# Editing a minibinder against a Rhododendron Myb/SANT-like domain

The binder covers a surface built from two helical stretches and the loop between them, on a Myb/SANT-like domain-containing protein from Rhododendron. Hydrophobic and aromatic side chains lie there among serines and charged groups.

Target sequence: MASRPPPRHNWVQAEEILLISVLKSMVESQLWTTRSGHFRPSYLSYLKRIMDSDFPNAAIEEWHIEAKVKKWRRTCFIIVDLLDRPGFEWDASQNMVVAEDDVWTAFLQVNRQARVARDVQFPMLDDWRVCFIPPPDEPEE

Starting binder, 86 residues: PLEEFREDFADLMRELASADPGEDAEEVRARLRRARAEFYRALFEEYMGDDDDAELPPDVLRELVEAHQMLRDAFRRFMEARRAAQ

A model of the two together, with the target as the first chain:
């Protein structure tokens, strides 16, 4: 009998806080990534076990976790790119990227993907930077 | 490495039990994240070596989850004590 497609997971704040906390530990240890820059094969299995331990009724699967991490990473890069451009600033009190409406309109004509950052709060941006922004270039070659 | 973690965890629990109830929950979370990272380092040094593509052995994975559960329980106790002090 063919199985149903798995349902999407609706992430709540407590689940996101746990996930980002464990990801930060994994990155800070520098032991969960390979020398090629990819996570070790078991990292999703570990994260799933953690989520199952703390949220046993949430039915969070590895593909839910992978999709969430990929979306966070993509969004982090979009925000960092925006903040390097004139007219875009970070409002720390709101945790938002702010710019005049005409600045947004002009930029979105050339990069529609940046729309995900408009009028949205990102309280986890600092955590995302720790996880996804690579360290400076190695001093030796 | 789990035994060293249990000793470090006991020290952390003593510090949290004497902490000001107003201590920042983010600061406590940061302490727990660092403890988890140190445990990862110790465990990988003992069991994994330099094999970039090796999967974690089931025993190692079990120890990782156990350490996480200890840290989760510690944070929950800290937050409960903080609420009770208000």

At the start, binder helix 2 lies along target S21 to L31, the following binder loop meets target W32, T34, R40 and P41, and helix 3 crosses target Y46 to D54. All structures and binding effects here are predictions from computer models, not measurements. Each mutant is compared with the parent sequence, meaning the best design up to that point. Edits always refer to binder residues.

## R29→E + R41→F + R72→G

On binder helix 2, R29 has no steady target contact and R41 grazes target E28 and S29. On helix 3, R72 hydrogen-bonds to target S53 and forms a salt bridge with D54. The combined substitution reduces predicted affinity, and the parent sequence stays.

The mutant has no reliable modelled position on the target. Glycine cannot replace arginine's polar contacts and tends to destabilize helices, so R72→G is a plausible cause, though it is not tested alone.

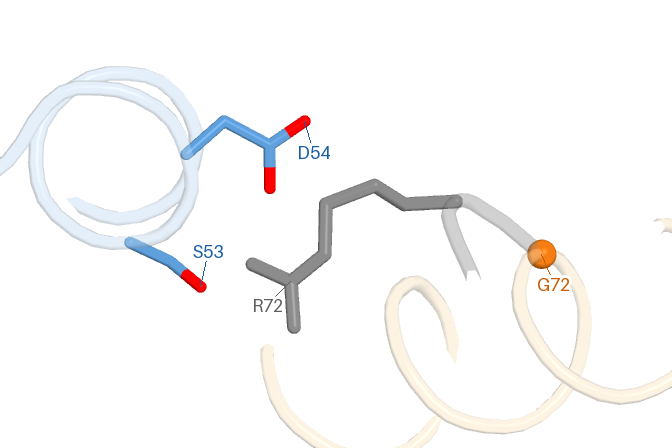
R72→G beside target S53 and D54, with the old side chain gray, the new one orange and target residues blue. Dashes in these pictures mark polar contacts in a single prediction; only those that persist from model to model count as bonds in the text.

## L61→Y + R72→H

Binder L61, on helix 3, rests against target Y46 and R49, while R72 holds S53 and D54. Relative to the parent sequence, predicted binding deteriorates, and both edits are dropped.

No dependable complex emerges. Histidine is shorter than arginine and mostly uncharged, making it a poor partner for an aspartate, but the bulkier tyrosine could also be responsible.

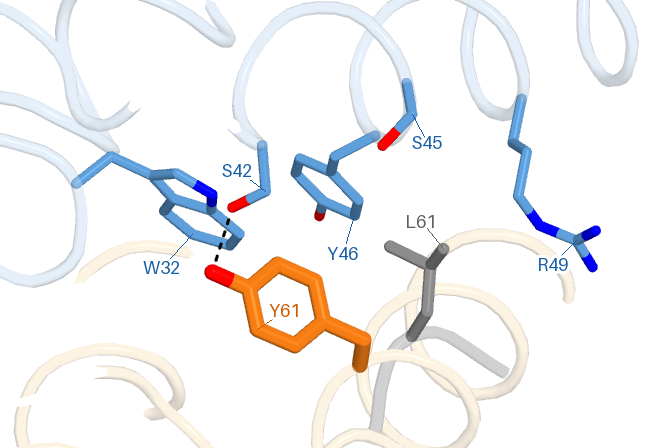
L61→Y with target W32, S42, S45, Y46 and R49.

## F44→L + L56→V

Binder F44, on helix 2, contacts target L31, and L56, in the loop, contacts target W32. Once these edits are made, the modelled interaction is strengthened, and this mutant becomes the parent sequence.

L44 reaches both target L31 and W32. V56 keeps the W32 contact and adds packing and a backbone hydrogen bond with target S42. Binder E45 also meets target L31, while R33 leaves target S21. Smaller hydrophobic side chains may let the two surfaces settle closer, although neither edit can be credited separately.

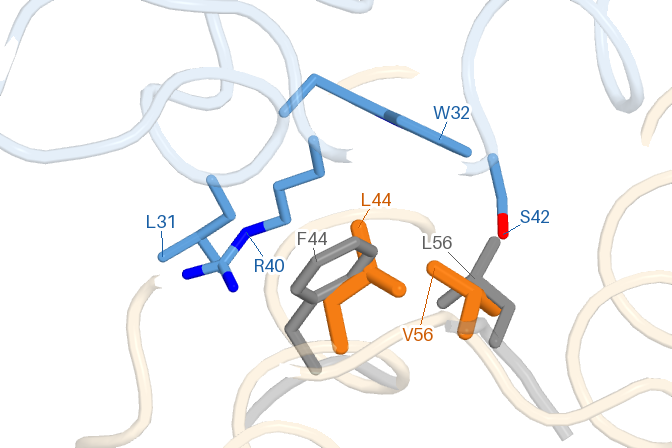
L56→V and F44→L with target L31, W32, R40 and S42.

## R33→K + L61→M

Binder R33, on helix 2, forms a salt bridge with target E28 and a backbone hydrogen bond with S25, but sits near the like-charged K24. L61 touches target Y46 and R49. The expectation is that this pair leaves binding about unchanged, so the parent sequence stays.

K33 only brushes target S21, and binder R36 loses its contacts with S21 and V22. M61 keeps leucine's partners and adds target W32, while binder V65 gains I50. Losses on one helix may offset gains on the other.

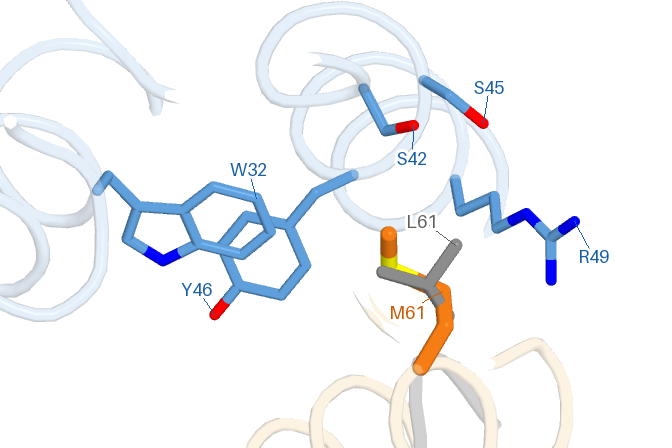
L61→M with target W32, S42, S45, Y46 and R49.

## L61→Q

This edit puts a polar side chain where binder L61 meets target Y46 and R49. The substitution is roughly neutral for predicted affinity and is not kept here.

Q61 still lies against target Y46 and hydrogen-bonds to S45, while binder V56 loses its packing on target S42. Position 61 apparently need not be hydrophobic, perhaps because a flexible chain can pack with its stem and keep its polar tip exposed.

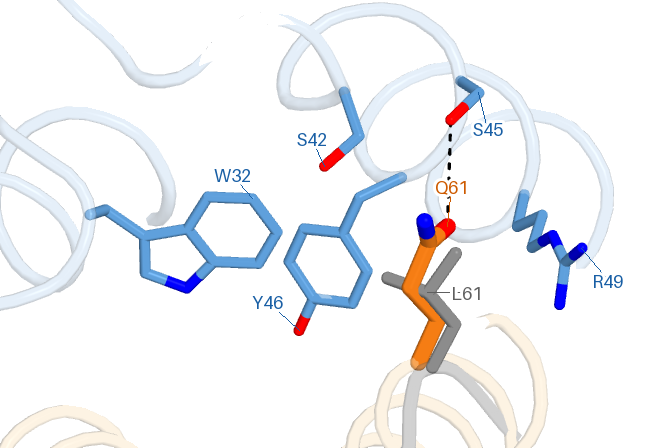
L61→Q with target W32, S42, S45, Y46 and R49.

## L44→I + R72→L

Binder L44 sits against target L31 and W32, and R72 supplies the polar link to S53 and D54. Computed binding deteriorates sharply relative to the parent sequence, which is retained.

The binder's placement becomes uncertain. Leucine offers neither charge nor side-chain hydrogen bonds at 72, which fits the earlier losses involving this arginine. Isoleucine's branching near the backbone could also spoil the fit at 44.

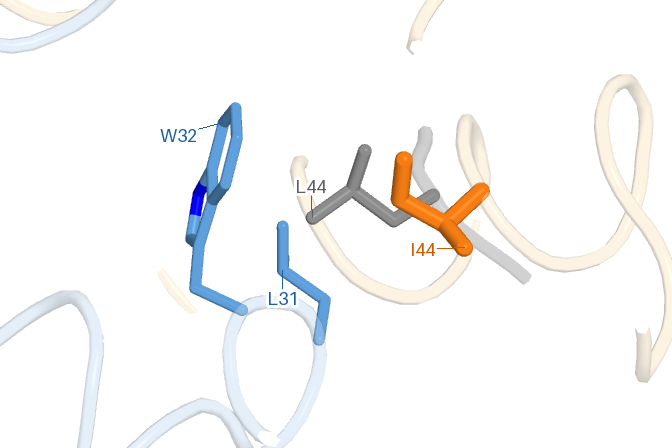
L44→I with target L31 and W32.

## R41→I + D52→Q + H68→F

Binder R41 hydrogen-bonds to the backbone of target E28 and touches L31. Loop residue D52 contacts target R35 and makes a backbone hydrogen bond to R40. H68, on helix 3, lies on target I50 and hydrogen-bonds to D54. With these edits, the predicted interaction is severely undermined, and none is kept.

The model yields no trustworthy arrangement. Each edit removes a charge or a hydrogen-bonding group in a different part of the interface, so the damage cannot be localized.

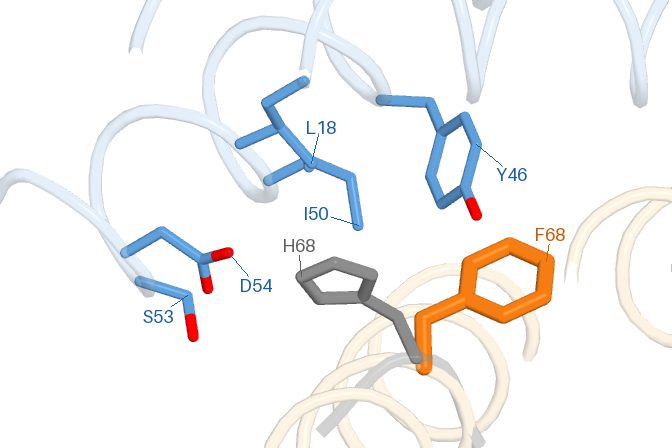
H68→F, with the mutant laid onto the earlier design's pose, beside target L18, Y46, I50, S53 and D54.

## H68→F + Q69→P + R72→H

These helix 3 residues face the same target patch: H68 bonds to D54, Q69 to S53, and R72 to both. The expectation is that the edits greatly weaken binding, and the parent sequence stays.

Again the binder finds no convincing position. Phenylalanine cannot form histidine's hydrogen bond, and proline tends to break a helix, so both the polar contacts and their supporting backbone may suffer.

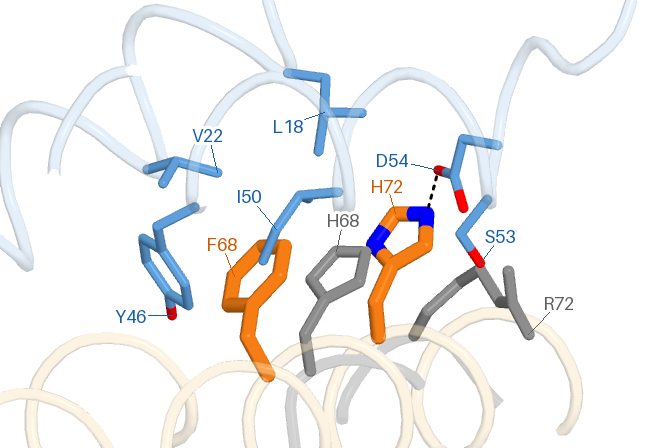
H68→F and R72→H with target L18, V22, Y46, I50, S53 and D54.

## Q69→E

Binder Q69 hydrogen-bonds to target S53. The substitution is about neutral with respect to predicted affinity and is not carried forward.

E69 keeps the bond and also packs against the serine. Glutamate has nearly glutamine's shape and can accept a hydrogen bond from a hydroxyl, which probably explains the tolerance.

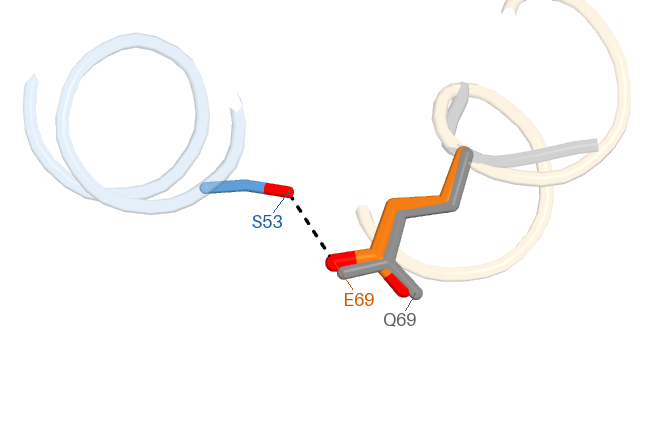
Q69→E beside target S53.

## L64→Y

Binder L64, on helix 3, nestles against the target's aromatic W32 and Y46. Relative to the parent sequence, modelled binding deteriorates heavily, and leucine is retained.

This edit alone is enough to leave the complex without a reliable structure. The space beside those rings probably suits a compact aliphatic group and cannot take tyrosine's long, rigid ring and hydroxyl.

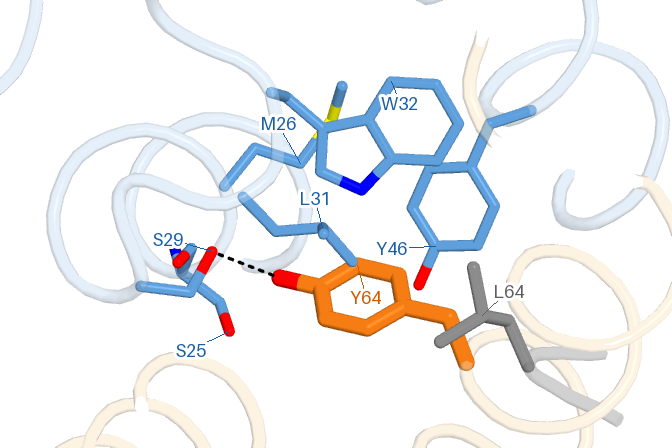
L64→Y with target S25, M26, S29, L31, W32 and Y46.

## D53→N + E55→D

In the binder loop, D53 barely reaches target P41, while E55 packs against it. Once the edits are made, the computed interaction is strengthened, giving a new parent sequence.

D55 contacts target P41 and S42 and hydrogen-bonds to both the backbone and side chain of S42. N53 only skims target T34. Elsewhere, binder R33 loses target K24 and S25, and Y40 loses target W32. The shorter aspartate seems to place its carboxylate well for S42, making it the likelier contributor, though the edits are not separated.

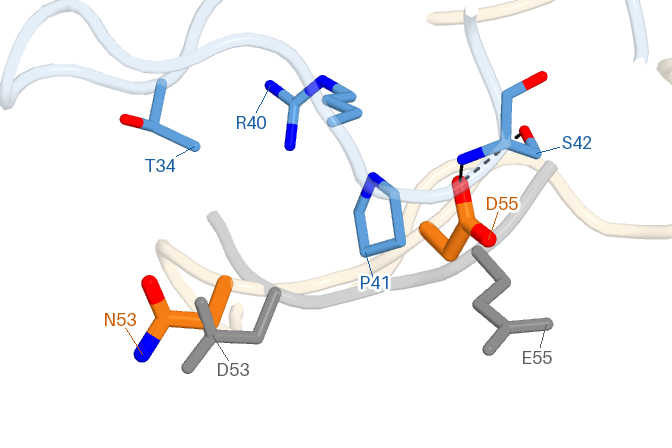
E55→D and D53→N with target T34, R40, P41 and S42.

## R41→K + N53→T

Binder R41 rests on target L31, and N53 lightly touches target T34. The expectation is that this pair weakens binding, so neither edit is kept.

K41 makes only glancing contact with target S29 and L31, and T53 with R40. Binder D52 also loses a salt bridge to target R35. Lysine may cover this surface less well than arginine, or threonine may shift the loop.

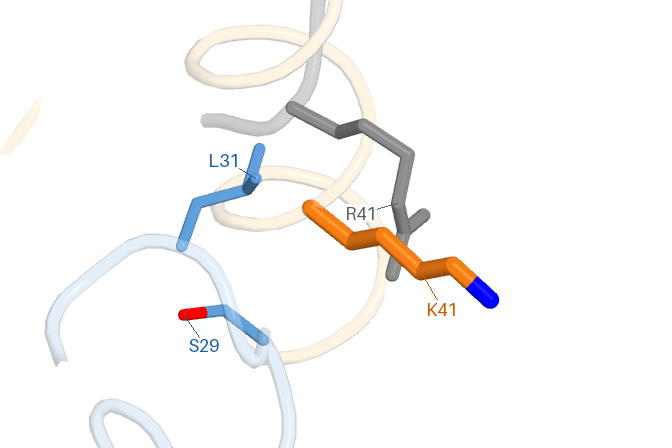
R41→K with target S29 and L31.

## Y40→A

Binder Y40, on helix 2, hydrogen-bonds to target Y46. The substitution enhances predicted affinity and enters the parent sequence.

A40 hardly touches target L31, and the salt bridge from binder D52 to target R35 is lost, so the contacts do not explain the gain. Possibly the large ring costs more in crowding than its hydrogen bond returns.

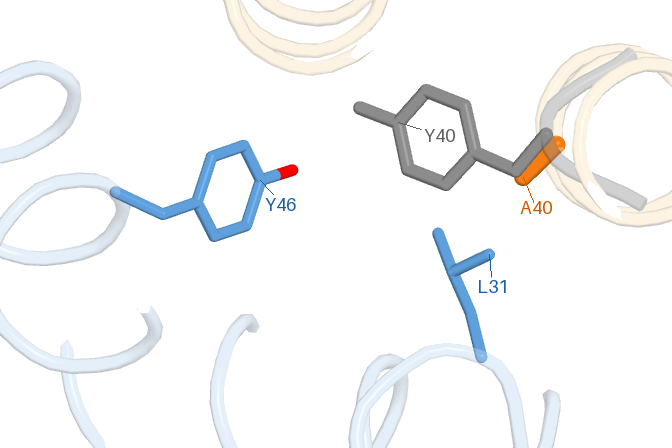
Y40→A with target L31 and Y46.

## V65→F

Binder V65, on helix 3, contacts target Y46, R49 and I50. Relative to the parent sequence, predicted binding deteriorates greatly, and the mutant is set aside.

F65 keeps target R49 and I50 but exchanges Y46 for S53. Binder E45 gains target L31, and L64 gains a backbone hydrogen bond to target Y46. These contacts give no clear reason for so large a loss. The ring may fit poorly with its present neighbours.

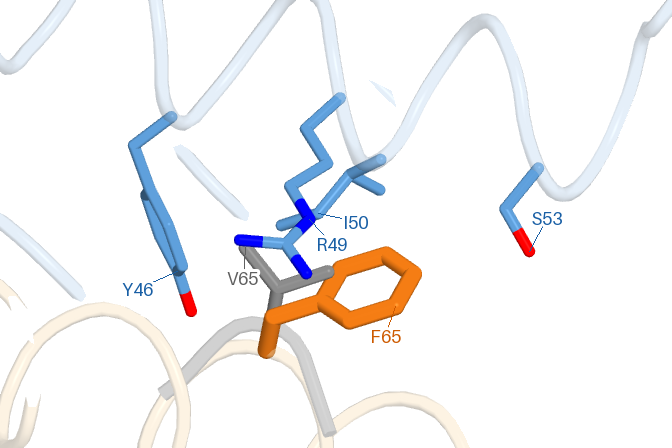
V65→F with target Y46, R49, I50 and S53.

## A37→V + L61→Q + V65→F

Binder A37, on helix 2, has no steady contact at this stage. L61 touches target W32 and Y46, and V65 touches Y46, R49 and I50. Once all three edits are made, the modelled interaction is greatly strengthened, and the mutant becomes the parent sequence.

V37 packs against target S25, E28 and S29. Nearby, binder R36 hydrogen-bonds to target S21, and R41 bonds to the E28 backbone and rests on S29. Q61 lies on target W32, and F65 on R49, I50 and S53.

On earlier parent sequences, L61→Q alone was predicted to be neutral and V65→F alone very harmful. Valine may seat helix 2 more snugly, and glutamine may help accommodate the ring one turn away. The gain belongs to the combination, showing how single edits can mislead about their joint effect.

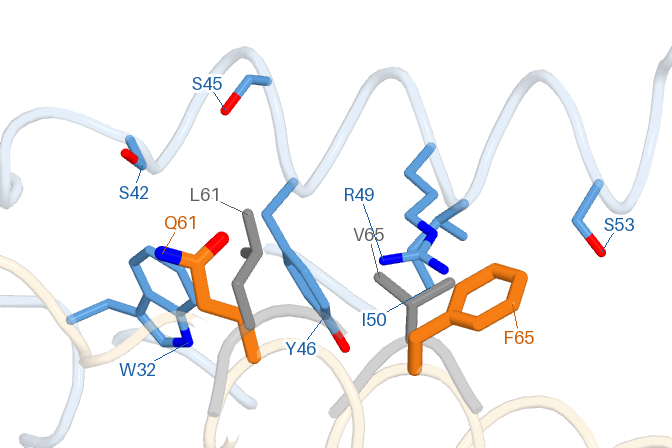
V65→F and L61→Q with target W32, S42, S45, Y46, R49, I50 and S53.

## D51→N + N53→D

Binder loop residues D51 and N53 sit at the fringe of the interface, both near target R40 and N53 also near P41. The expectation is that binding stays about the same, and the parent sequence is retained.

The new residues make the same faint contacts. Moving a negative charge between two loosely engaged positions probably changes little for the target.

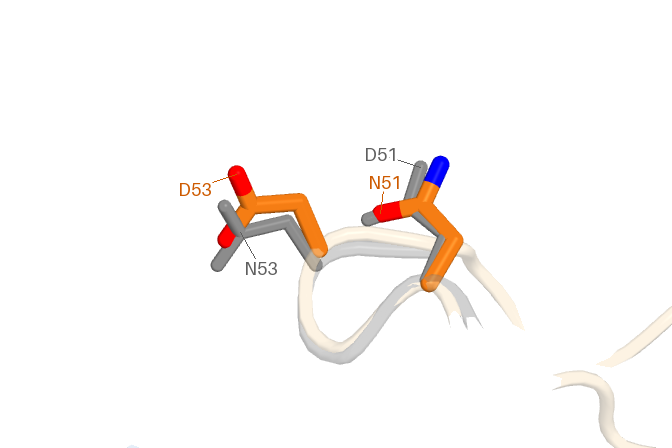
N53→D and D51→N, with no target residue close enough to be drawn.

## R36→Q

Binder R36, on helix 2, hydrogen-bonds to target S21. The substitution is essentially neutral for predicted affinity and is not adopted.

Q36 loses that bond and only grazes target S25. The bond seems dispensable, perhaps because water can satisfy these groups about as well.

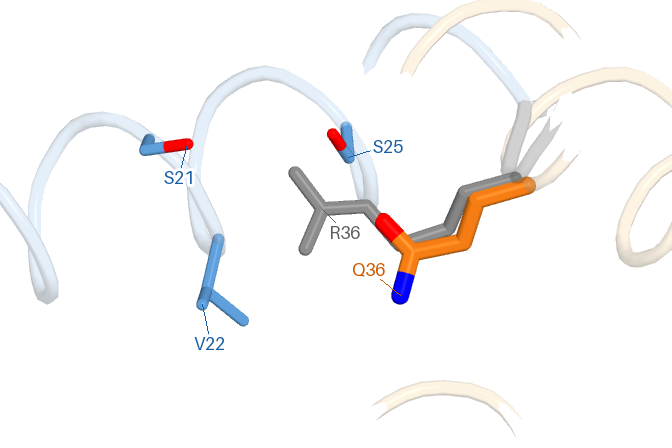
R36→Q with target S21, V22 and S25.

## V37→A + D51→E

Binder V37 covers target S25, E28 and S29, while D51 barely meets target R40. Relative to the parent sequence, computed binding deteriorates steeply, and both edits are rejected.

A37 keeps only a trace of contact with target S29. Binder R36 loses its bond to target S21, and R41 its packing on S29. E51 remains as peripheral as the aspartate. This points to valine as a support for helix 2, although D51→E prevents a clean attribution.

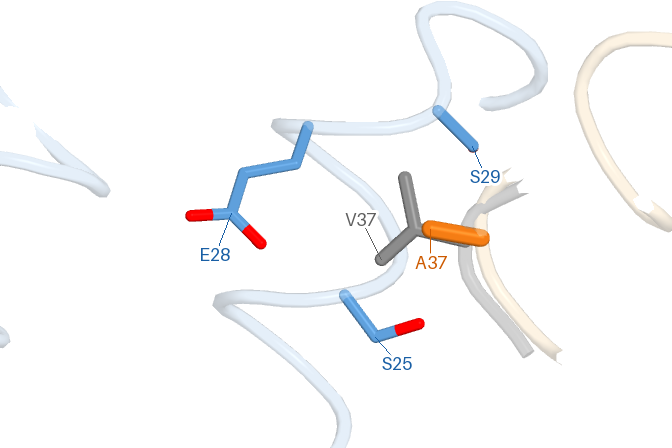
V37→A with target S25, E28 and S29.

## The best design

The best design carries A37→V + Y40→A + F44→L + D53→N + E55→D + L56→V + L61→Q + V65→F. It is predicted to bind far better than the start, with a confidently modelled interface.

Final sequence: PLEEFREDFADLMRELASADPGEDAEEVRARLRRARVEFARALLEEYMGDDDNADVPPDVQRELFEAHQMLRDAFRRFMEARRAAQ

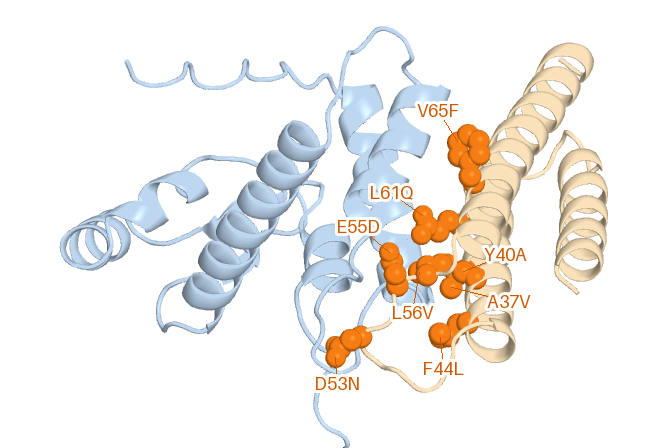
The whole final complex, with the target pale blue, the binder pale orange and side chains that differ from the start as orange spheres.

## What this target wants from a binder

The predictions favor compact hydrophobic side chains around target L31, W32 and Y46, supplied by binder L44, V56 and L64. They also favor valine at binder 37, against target S25, E28 and S29, and alanine over tyrosine at 40. Binder F65, over target R49, I50 and S53, is favored only in the company of V37 and Q61.

Polar contacts flank this centre. In the favored design, binder H68 and R72 engage target D54, D55 hydrogen-bonds to target S42, D52 meets the target loop at T34, R35 and R40, and R41 bonds to the backbone of target E28. Every mutant replacing R41, H68 or R72 is predicted to bind worse, though each also carries other edits.

The models tolerate glutamine at binder 36 or 61, glutamate at 69, and the charge swap between 51 and 53. They argue against tyrosine at 64, phenylalanine at 65 introduced alone, and stripping hydrogen bonds or positive charge from the helix that faces target S53 and D54.